A lone phenylalanine, in a loop just ahead of a short strand, was the only aromatic residue at this site on the glutaredoxin domain-containing protein from Chytridiomycota incertae sedis. The site also took in that strand, one face of the N-terminal helix and a serine-bearing loop. The binder was a nanobody. All structures and binding changes here were computed, and none was measured.

Target sequence: MASAEVQKIVKDLINSNKVVVFSKSYCPYCKATKQLLTSLKIQFALLELDQVSNGSSIQDYIEELTGQRTVPNTFINGKSIGGNDKLQALNSSGQLTKLLQD

Starting nanobody: QVQLQESGGGLVQAGGSLRLSCAASERTSSIYSMGWFRQGPGKEREFAAAIILRYGLLYYADSVKGRFTISRDNDKNTVYLQMNSLKPDDTAVYYCAAGENKVSLIETSESNYDYWGQGTQVTVSS

Computed backbone of the complex, before any changes:
């Protein structure tokens, strides 16, 4: 069960930022997600879970919220859209642009 | 413009503790992050610790994890660095930094910080 502090951090992040990426700095799929968003000039908040002191607790809570423990985990408009493969698919179909216009 | 004032540096024996303070000017709403960097003799300046003020997210360099704690006053633009179990390798000039950039939340890079203090010397003797 995630602490009140961890819950507040995650909820504030995903509700205050249109796009949030939960990531680990050494992960190739995380790198691909960041590269895609950067190439599209999309602003996003980035949390590198391997670099923040309560990163494992945050990852646990994100798994509780979404059912996904793996990174990357991208949130758009406060809702998880999943990992790199899902983000790439949304981009290829043109639906990523529509989500960002909401 | 934000001005940063460090205090609390000094001479301390190995194993000892020291608490650094950094006060920012009254432009609280524009500051997103505050942190500490350090530059040892003959070394490049390196990241030590940081806090994202809105979220209370805490970042530490591996070399200081478990020994240093960054914190802030709720009512002031002041951050602290509590340094415990100090080692001679912790000898450095410690710089306070503050950033307004919200885009890259979580970087330990100097490029995320817009304002810098003059530094305070910490010397750890054996």
């Amino acid at each position: 069960m995630a602490s009140a502090e961890v819950q507040k951090i995650v909820k504030d992040l995903i509700n205050s930022n249109k796009v949030v990426v939960f990531s680990k700095s050494y992960c190739p799929y995380c790198k691909a997600t960041k590269q895609l968003l950067t190439s599209l000039k999309i602003q996003f908040a980035l949390l590198e879970l391997d670099q923040v002191s309560n990163g494992s607790s945050i990852q646990d809570y994100i798994e509780e919220l979404t059912g996904q423990r793996t990174v990357p985990n991208t949130f758009i408009n406060g809702k998880s859209i999943g990992g790199n493969d899902k983000l790439q698919a949304l981009n290829s179909s043109g639906q990523l642009t529509k989500l960002l216009q909401d | 413009q934000v001005q940063l004032q460090e205090s609390g540096g000094g001479l301390v024996q190995a194993g000892g503790s020291l608490r650094l303070s950094c006060a920012a000017s009254e432009r609280t709403s524009s500051i997103y992050s505050m942190g500490w960097f350090r530059q040892g003799p003959g070394k490049e300046r390196e990241f030590a610790a940081a806090i994202i003020l809105r979220y209370g997210l805490l970042y530490y360099a591996d070399s200081v994890k478990g020994r240093f704690t960054i914190s802030r006053d709720n009512d002031k633009n002041t951050v602290y660095l509590q340094m415990n179990s100090l080692k001679p390798d912790d000898t450095a000039v410690y710089y306070c930094a503050a950033g307004e950039n919200k885009v890259s939340l979580i970087e330990t890079s100097e490029s995320n910080y817009d304002y810098w203090g003059q530094g305070t010397q910490v010397t750890v003797s054996s």

Numbering ran sequentially along each chain, without an antibody scheme. At the start, the nanobody's CDR2 supplied most of the interface. Its Arg54 hydrogen-bonded to target Ser16, Tyr55 lay against target Asp12 and Leu13 and hydrogen-bonded to Asn17, and Leu57 nestled among target Ile9, Leu47 and Val52. The backbone of binder Leu58 paired with that of target Ser53, while binder Tyr59 covered target Gln51 and Val52 and framework Tyr60 leaned on Ser53. From CDR3, Ile106 rested on target Leu46.

## Variant 1: positions 54 and 59

With binder Arg54 changed to Thr and Tyr59 to Met, predicted affinity was lower, and the starting nanobody remained the working design. The arginine had reached target Ser16, and the tyrosine had covered target Gln51 and Val52. The variant could not be placed reliably, so the loss of a long hydrogen-bond donor or a flat ring was only a plausible explanation.

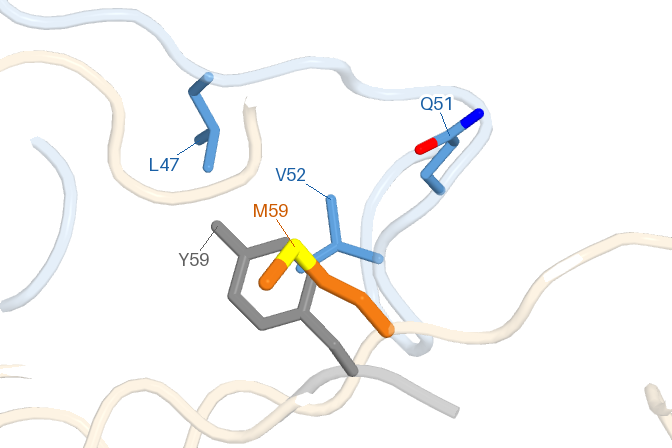
Binder Tyr59 to Met, with the old side chain in gray, the new one in orange and target Leu47, Gln51 and Val52 in blue. These views use one predicted model apiece and draw its polar contacts as dashes; a bond that most other predictions lack is treated as absent in the text.

## Variant 2: positions 55, 103 and 106

Binder Tyr55 to Ile, Val103 to Trp and Ile106 to Ala sent computed binding down and were dropped. Tyr55 had engaged the target helix, Val103 had grazed target Gln43, Phe44 and Ala45, and Ile106 had sat on target Leu46. No dependable complex emerged. Shrinking established contact residues may have mattered, and the tryptophan could not be judged separately.

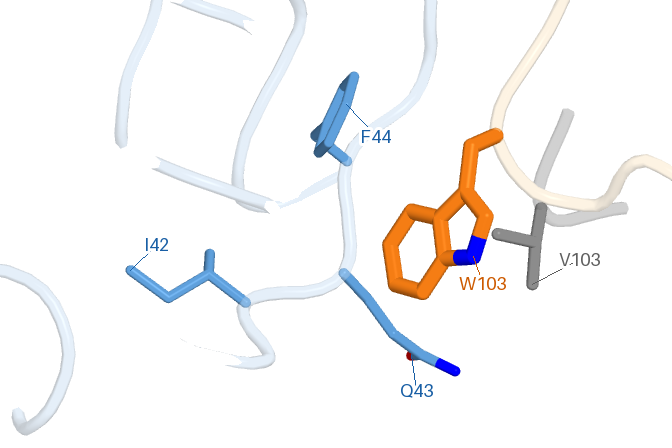
Binder Val103 to Trp, with target Ile42, Gln43 and Phe44.

## Variant 3: positions 104 and 108

The nanobody carrying Ser104 to Asn and Thr108 to Ile was predicted to bind more tightly and became the working design. Neither original residue had held a consistent contact. Now Asn104 brushed target Phe44, Ala45 and Leu46, and Ile108 settled against target Gln51. Glutamine offers methylene groups below its polar tip, which may have suited isoleucine, though the gain belonged to the pair.

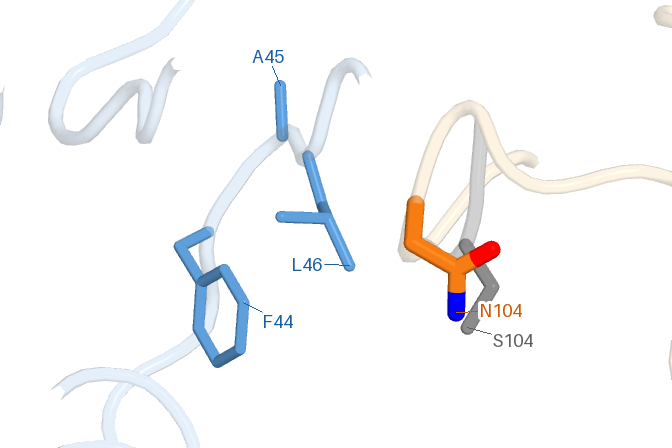
Binder Ser104 to Asn, with target Phe44, Ala45 and Leu46.

## Variant 4: positions 55 and 103

After binder Tyr55 to Asn and Val103 to Leu, predicted affinity was far lower, and neither was kept. The tyrosine had lain across target Asp12 and Leu13, whereas the valine had only skimmed target Phe44 and Ala45. That made the missing ring the likelier cause, but the variant's placement was too uncertain to confirm it.

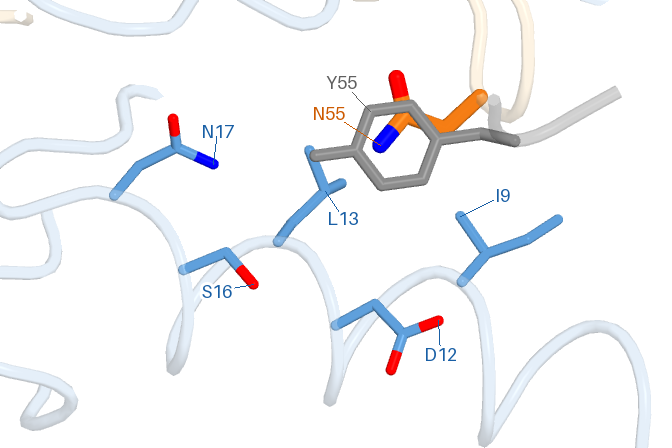
Binder Tyr55 to Asn, with target Ile9, Asp12, Leu13, Ser16 and Asn17.

## Variant 5: positions 55 and 59

Binder Tyr55 to Pro with Tyr59 to Phe brought computed binding down sharply, leaving the working design unchanged. The tyrosines had rested on target Asp12 and Leu13 and on Gln51 and Val52, respectively, and no trustworthy pose showed what replaced those contacts. Proline removes the aromatic surface and restricts the backbone, so it seemed more disruptive than losing a hydroxyl at 59.

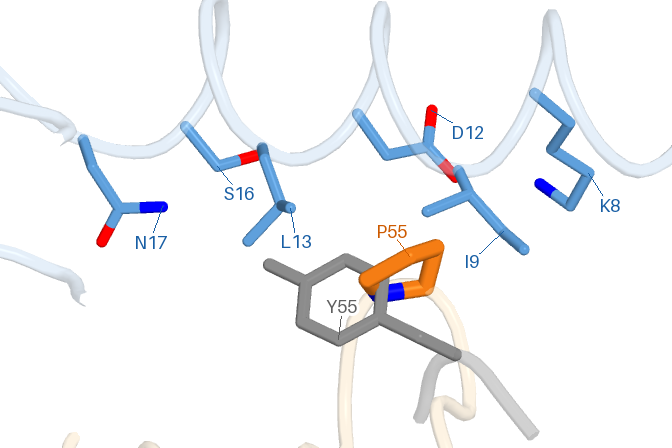
Binder Tyr55 to Pro, with target Lys8, Ile9, Asp12, Leu13, Ser16 and Asn17.

## Variant 6: positions 103, 106 and 109

With binder Val103 to Tyr, Ile106 to Val and Ser109 to Glu, predicted affinity was higher, and all three were carried forward. Where Val103 had merely grazed the surface, Tyr103 packed against target Gln43 and Phe44. Binder Asn104 also gained packing and a backbone hydrogen bond with Phe44. Ile106 had pressed on target Leu46 and Glu48, but Val106 only brushed Leu46 and Gln51, and position 109 stayed clear of the target.

The hydrogen bond to target Ser16 meanwhile passed from binder Arg54 to Tyr55. A better fit around the phenylalanine plausibly outweighed the lighter contact at 106.

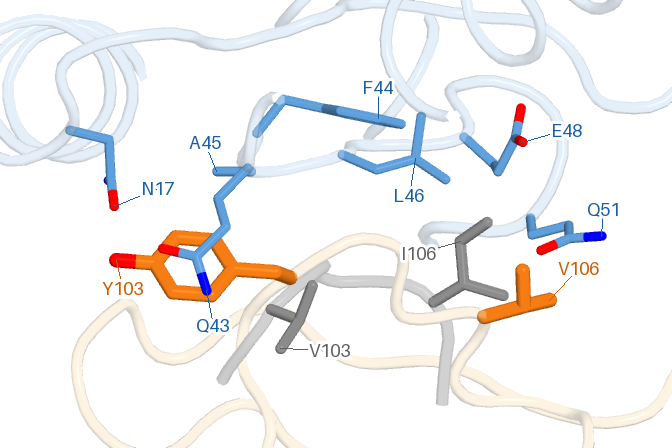
Binder Val103 to Tyr and Ile106 to Val, with target Asn17, Gln43, Phe44, Ala45, Leu46, Glu48 and Gln51.

## Variant 7: positions 29, 101 and 102

A variant combining binder Ser29 to Asp, Asn101 to Ser and Lys102 to Pro was predicted to bind more weakly and was set aside. Positions 29 and 101 had no lasting target contact before or after. Lys102 had skimmed target Asn17, Phe44 and Ala45, and Pro102 skimmed Phe44, Ala45 and Leu46, while the bond to target Ser16 returned from binder Tyr55 to Arg54. These small shifts did not explain the loss.

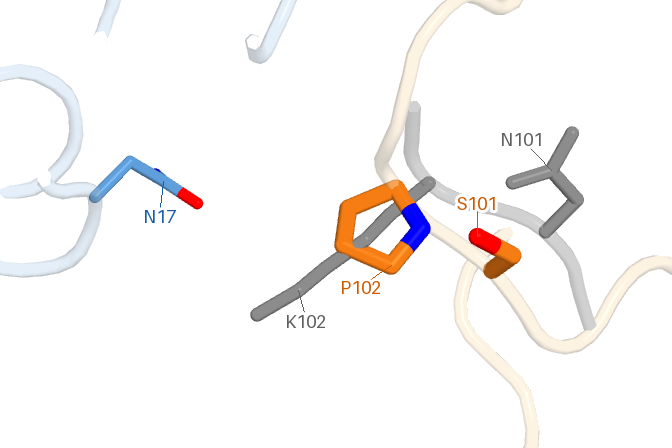
Binder Lys102 to Pro and Asn101 to Ser, with target Asn17.

## Variant 8: positions 29, 52 and 112

When binder Ser29 to Asp came with Ile52 to Ser and Asn112 to Gln, computed binding went down, and the working design stood. None of these positions consistently touched the target in either form. Elsewhere, binder Arg54 exchanged its salt bridge to target Asp12 for the Ser16 hydrogen bond that Tyr55 had held. Binder Asn104 lost its backbone bond to target Phe44, while Tyr103 gained one to target Leu46 and packed against Ala45. Any effect was presumably indirect.

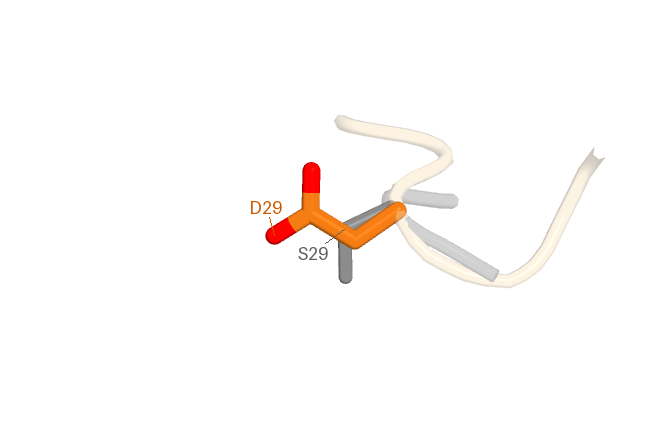
Binder Ser29 to Asp, with no target residue near enough to draw.

## Variant 9: positions 52, 102, 107 and 112

Binder Ile52 to Ser, Lys102 to Pro, Glu107 to Leu and Asn112 to Gln gave much higher predicted affinity, and this became the working design. None of the new residues held a steady contact, and of the old ones only Lys102 had grazed the target. Nearby, however, binder Tyr103 extended onto target Asn17 and Ala45, and Val106 settled on target Leu46. Binder Arg54 lost its salt bridge to target Asp12, Tyr55 its bond to Ser16, and Tyr60 its packing on Ser53.

A better-seated CDR3 was one reading, although the contacts hardly accounted for so large a gain. Only Leu107 was new, but the other mutations had previously appeared alongside Asp29, which could have masked a benefit.

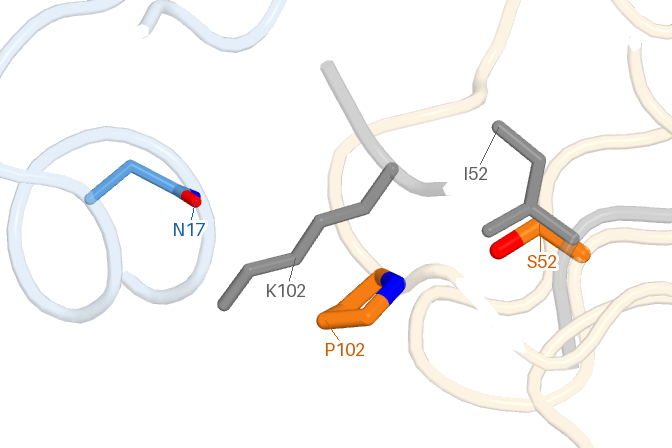
Binder Lys102 to Pro and Ile52 to Ser, with target Asn17.

## Variant 10: positions 28, 52, 108 and 112

With binder Thr28 to Ser, Ser52 to Val, Ile108 to Thr and Gln112 to Tyr, computed binding fell steeply, and the set was discarded. Only Ile108 had been in regular contact, with target Gln51. Threonine offers less nonpolar surface there, but without a reliable model of the complex, indirect effects from the other mutations were also possible.

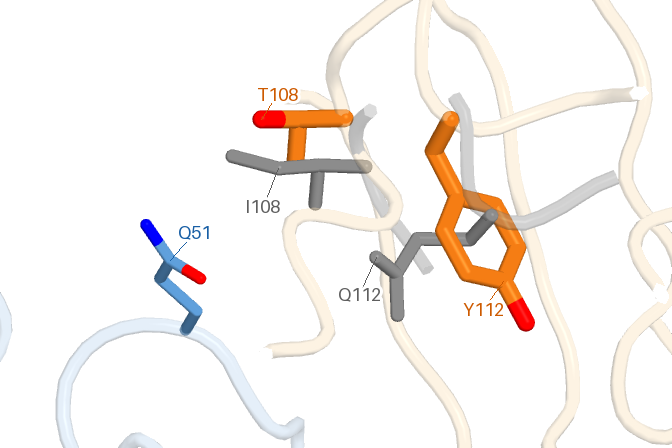
Binder Ile108 to Thr and Gln112 to Tyr, with target Gln51.

## Variant 11: positions 52 and 109

Reverting binder Ser52 to Ile and Glu109 to Ser gave a variant predicted to bind far more weakly, so both reversions were rejected. Neither position had made a persistent contact, and the new pose was uncertain, so contacts offered no explanation. At least one of these residues evidently mattered in this background, perhaps through loop shape or charge.

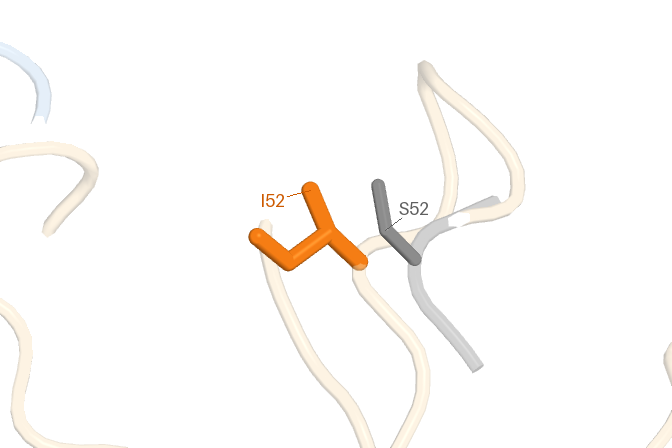
Binder Ser52 to Ile, with no target residue close enough to show.

## Variant 12: positions 54 and 108

Binder Arg54 to Ser and Ile108 to Glu left predicted affinity much lower and were not retained. By then Arg54 only brushed target Ser16, while Ile108 lay against target Gln51. Putting a carboxylate at a packing position may have carried a desolvation cost, although no convincing pose was available to check this.

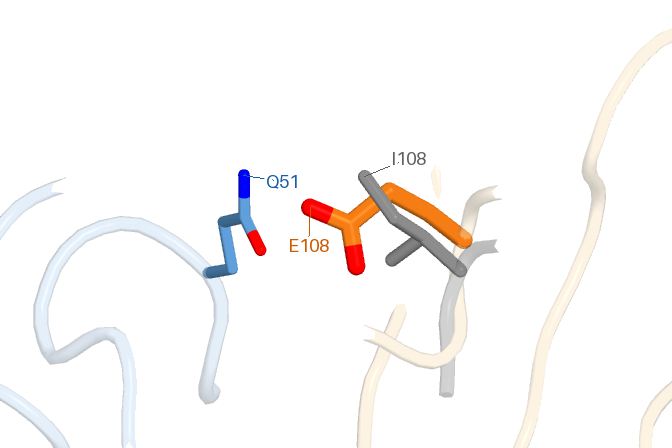
Binder Ile108 to Glu, with target Gln51.

## Variant 13: positions 55, 58 and 106

Following binder Tyr55 to Trp, Leu58 to Tyr and Val106 to His, computed binding went far down, and the working design was kept. Trp55 still covered target Asp12 and Leu13 and added Ser16, but lacked tyrosine's hydrogen bond to Asn17. Tyr58 preserved the backbone pairing with target Ser53 while losing further hydrogen bonding to it, and His106 remained on target Leu46.

Binder Tyr60 regained target Ser53 and Leu105 gained target Leu13 and Ala45, yet Tyr103 came away from target Asn17, Gln43 and Phe44. The bulkier residues may have shifted the interface at that tyrosine's expense.

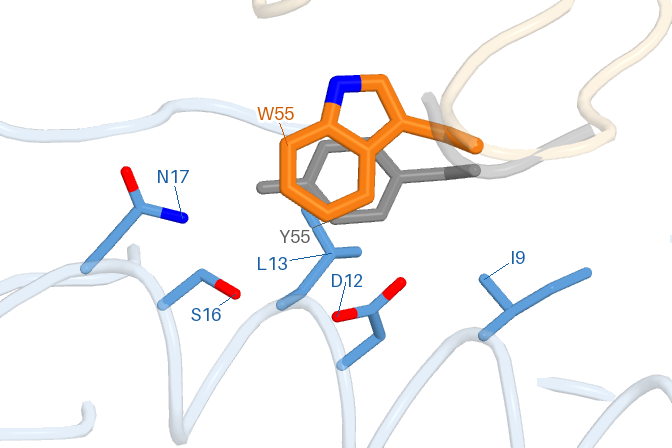
Binder Tyr55 to Trp, with target Ile9, Asp12, Leu13, Ser16 and Asn17.

## Variant 14: positions 56, 59, 105 and 108

The nanobody with Gly56 to Glu, Tyr59 to Phe, Leu105 to Phe and Ile108 to Asn was predicted to bind much more weakly and went no further. Gly56 had grazed target Glu5, so a glutamate there might have been repelled. Tyr59 and Ile108 had shared target Gln51, and Leu105 had lightly touched target Leu13, Ala45 and Leu46. With no settled pose, the cause remained open.

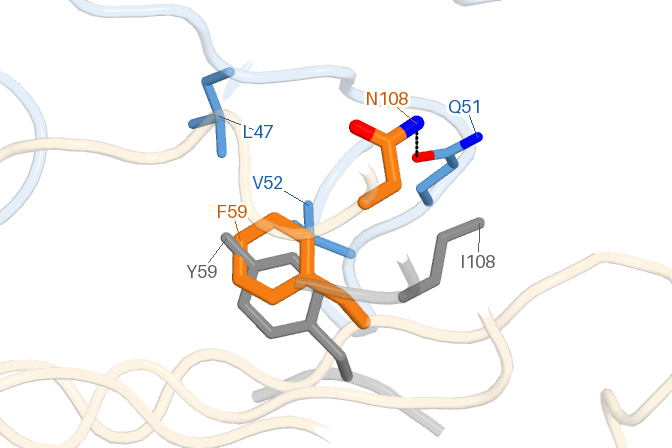
Binder Tyr59 to Phe and Ile108 to Asn, with target Leu47, Gln51 and Val52.

## Variant 15: positions 54, 58, 59 and 103

For binder Arg54 to Thr, Leu58 to Gly, Tyr59 to Ser and Tyr103 to Arg, predicted affinity was far lower, and none was adopted. The mutations removed the rings lying on target Gln51 and Val52 and around target Phe44. Glycine may also have loosened the backbone that paired with target Ser53. These were inferences from the old contacts, since the variant had no reliable placement.

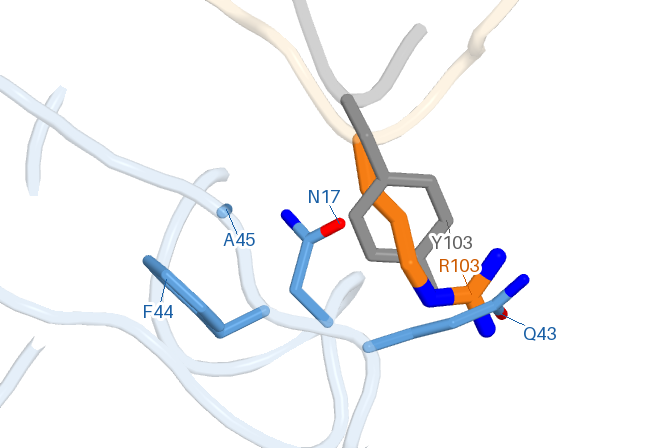
Binder Tyr103 to Arg, with target Asn17, Gln43, Phe44 and Ala45.

## Variant 16: positions 55, 59 and 103

Binder Tyr55 to Ile, Tyr59 to Phe and Tyr103 to Gln drove computed binding sharply down and were left behind. Ile55 kept target Leu13 but lost Asp12 and the bond to Asn17, whereas Phe59 retained its packing on target Gln51 and Val52. Gln103 held target Ala45 but gave up Asn17, Gln43 and Phe44.

New backbone bonds from binder Gln103 and Leu105 to target Leu46, and packing of Leu105 on target Leu47, did not compensate. The rings at 55 and 103 seemed the important losses.

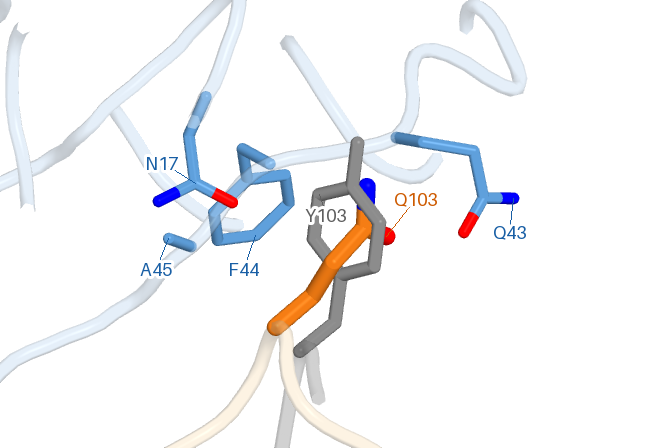
Binder Tyr103 to Gln, with target Asn17, Gln43, Phe44 and Ala45.

## Variant 17: positions 55, 56, 57 and 103

With binder Tyr55 to Pro, Gly56 to Ala, Leu57 to Met and Tyr103 to Leu, predicted affinity was much lower, and the working design stayed. Both tyrosines had met target Asn17, and Leu57 had occupied the nonpolar patch of target Ile9, Leu47 and Val52. The new contacts could not be assigned, but proline followed by alanine may have distorted the CDR2 turn, compounding the loss of the rings.

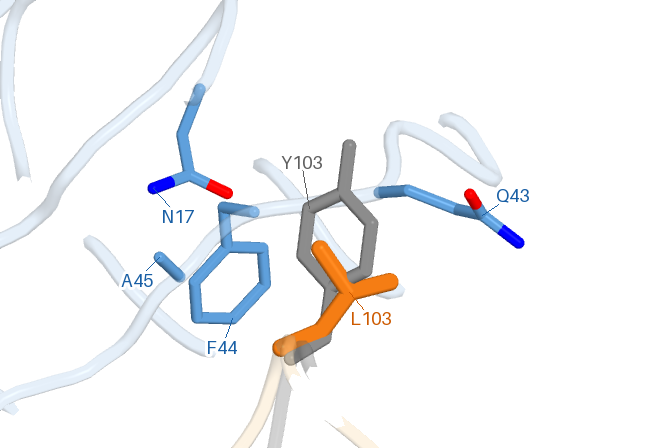
Binder Tyr103 to Leu, with target Asn17, Gln43, Phe44 and Ala45.

## Variant 18: positions 29, 32, 106 and 108

Binder Ser29 to Phe, Tyr32 to Asn, Val106 to Thr and Ile108 to Thr produced a variant predicted to bind far more weakly, which was not kept. The CDR1 positions stayed off the target. Val106 and Ile108 had packed against target Leu46 and Gln51, respectively, but the threonines made only glancing contacts. Binder Tyr103 gained a hydrogen bond to target Gln43 while leaving Asn17 and Ala45, and Leu105 picked up target Leu47. Poorer nonpolar packing at 106 and 108 was a likely contributor.

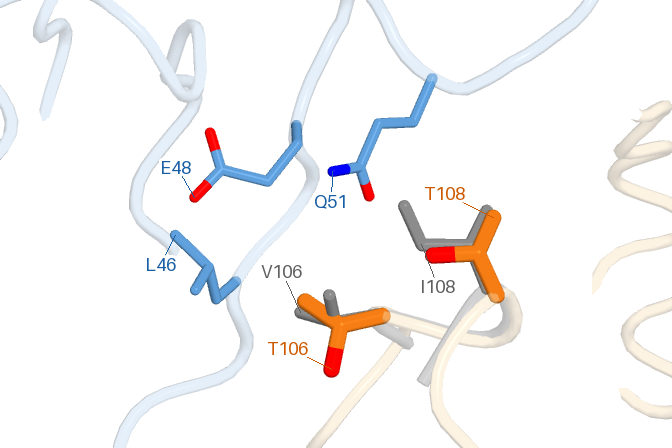
Binder Val106 to Thr and Ile108 to Thr, with target Leu46, Glu48 and Gln51.

## The final design and the target's preferences

Variant 9 was the best overall, with a confidently modelled interface and far higher predicted affinity than the start. It had accumulated Ile52 to Ser, Lys102 to Pro, Val103 to Tyr, Ser104 to Asn, Ile106 to Val, Glu107 to Leu, Thr108 to Ile, Ser109 to Glu and Asn112 to Gln.

Final nanobody: QVQLQESGGGLVQAGGSLRLSCAASERTSSIYSMGWFRQGPGKEREFAAAISLRYGLLYYADSVKGRFTISRDNDKNTVYLQMNSLKPDDTAVYYCAAGENPYNLVLIEESQYDYWGQGTQVTVSS

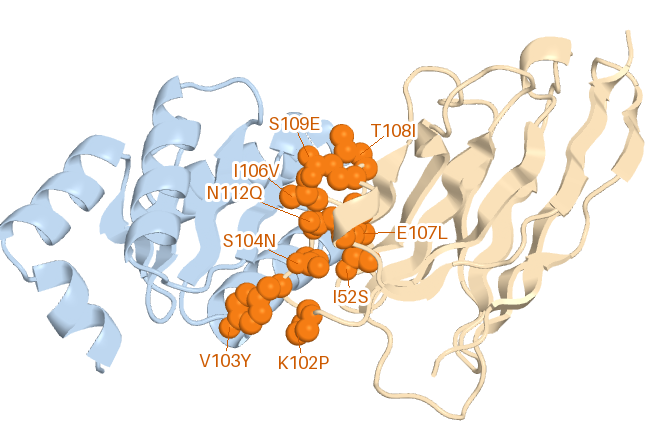
The whole final complex, with the target in pale blue, the binder in pale orange and side chains that differ from the start as orange spheres.

The predictions favored keeping the core CDR2 contacts: tyrosine at 55 to cover target Asp12 and Leu13 and hydrogen-bond to Asn17, leucine at 57 for target Ile9, Leu47 and Val52, the backbone of Leu58 paired with target Ser53, and an aromatic ring at 59 over target Gln51 and Val52. In CDR3 they favored tyrosine at 103 across target Asn17, Gln43, Phe44 and Ala45, with branched nonpolar side chains at 106 and 108 for target Leu46 and Gln51. Binder Ser52 and Glu109 were worth keeping together despite their lack of direct contacts.

Because mutations always came in groups, these preferences were inferred from patterns. On that evidence, the changes to avoid were replacing the binder's tyrosines at 55, 59 or 103, putting polar or charged residues at 106 or 108, and disturbing the CDR2 turn around Gly56.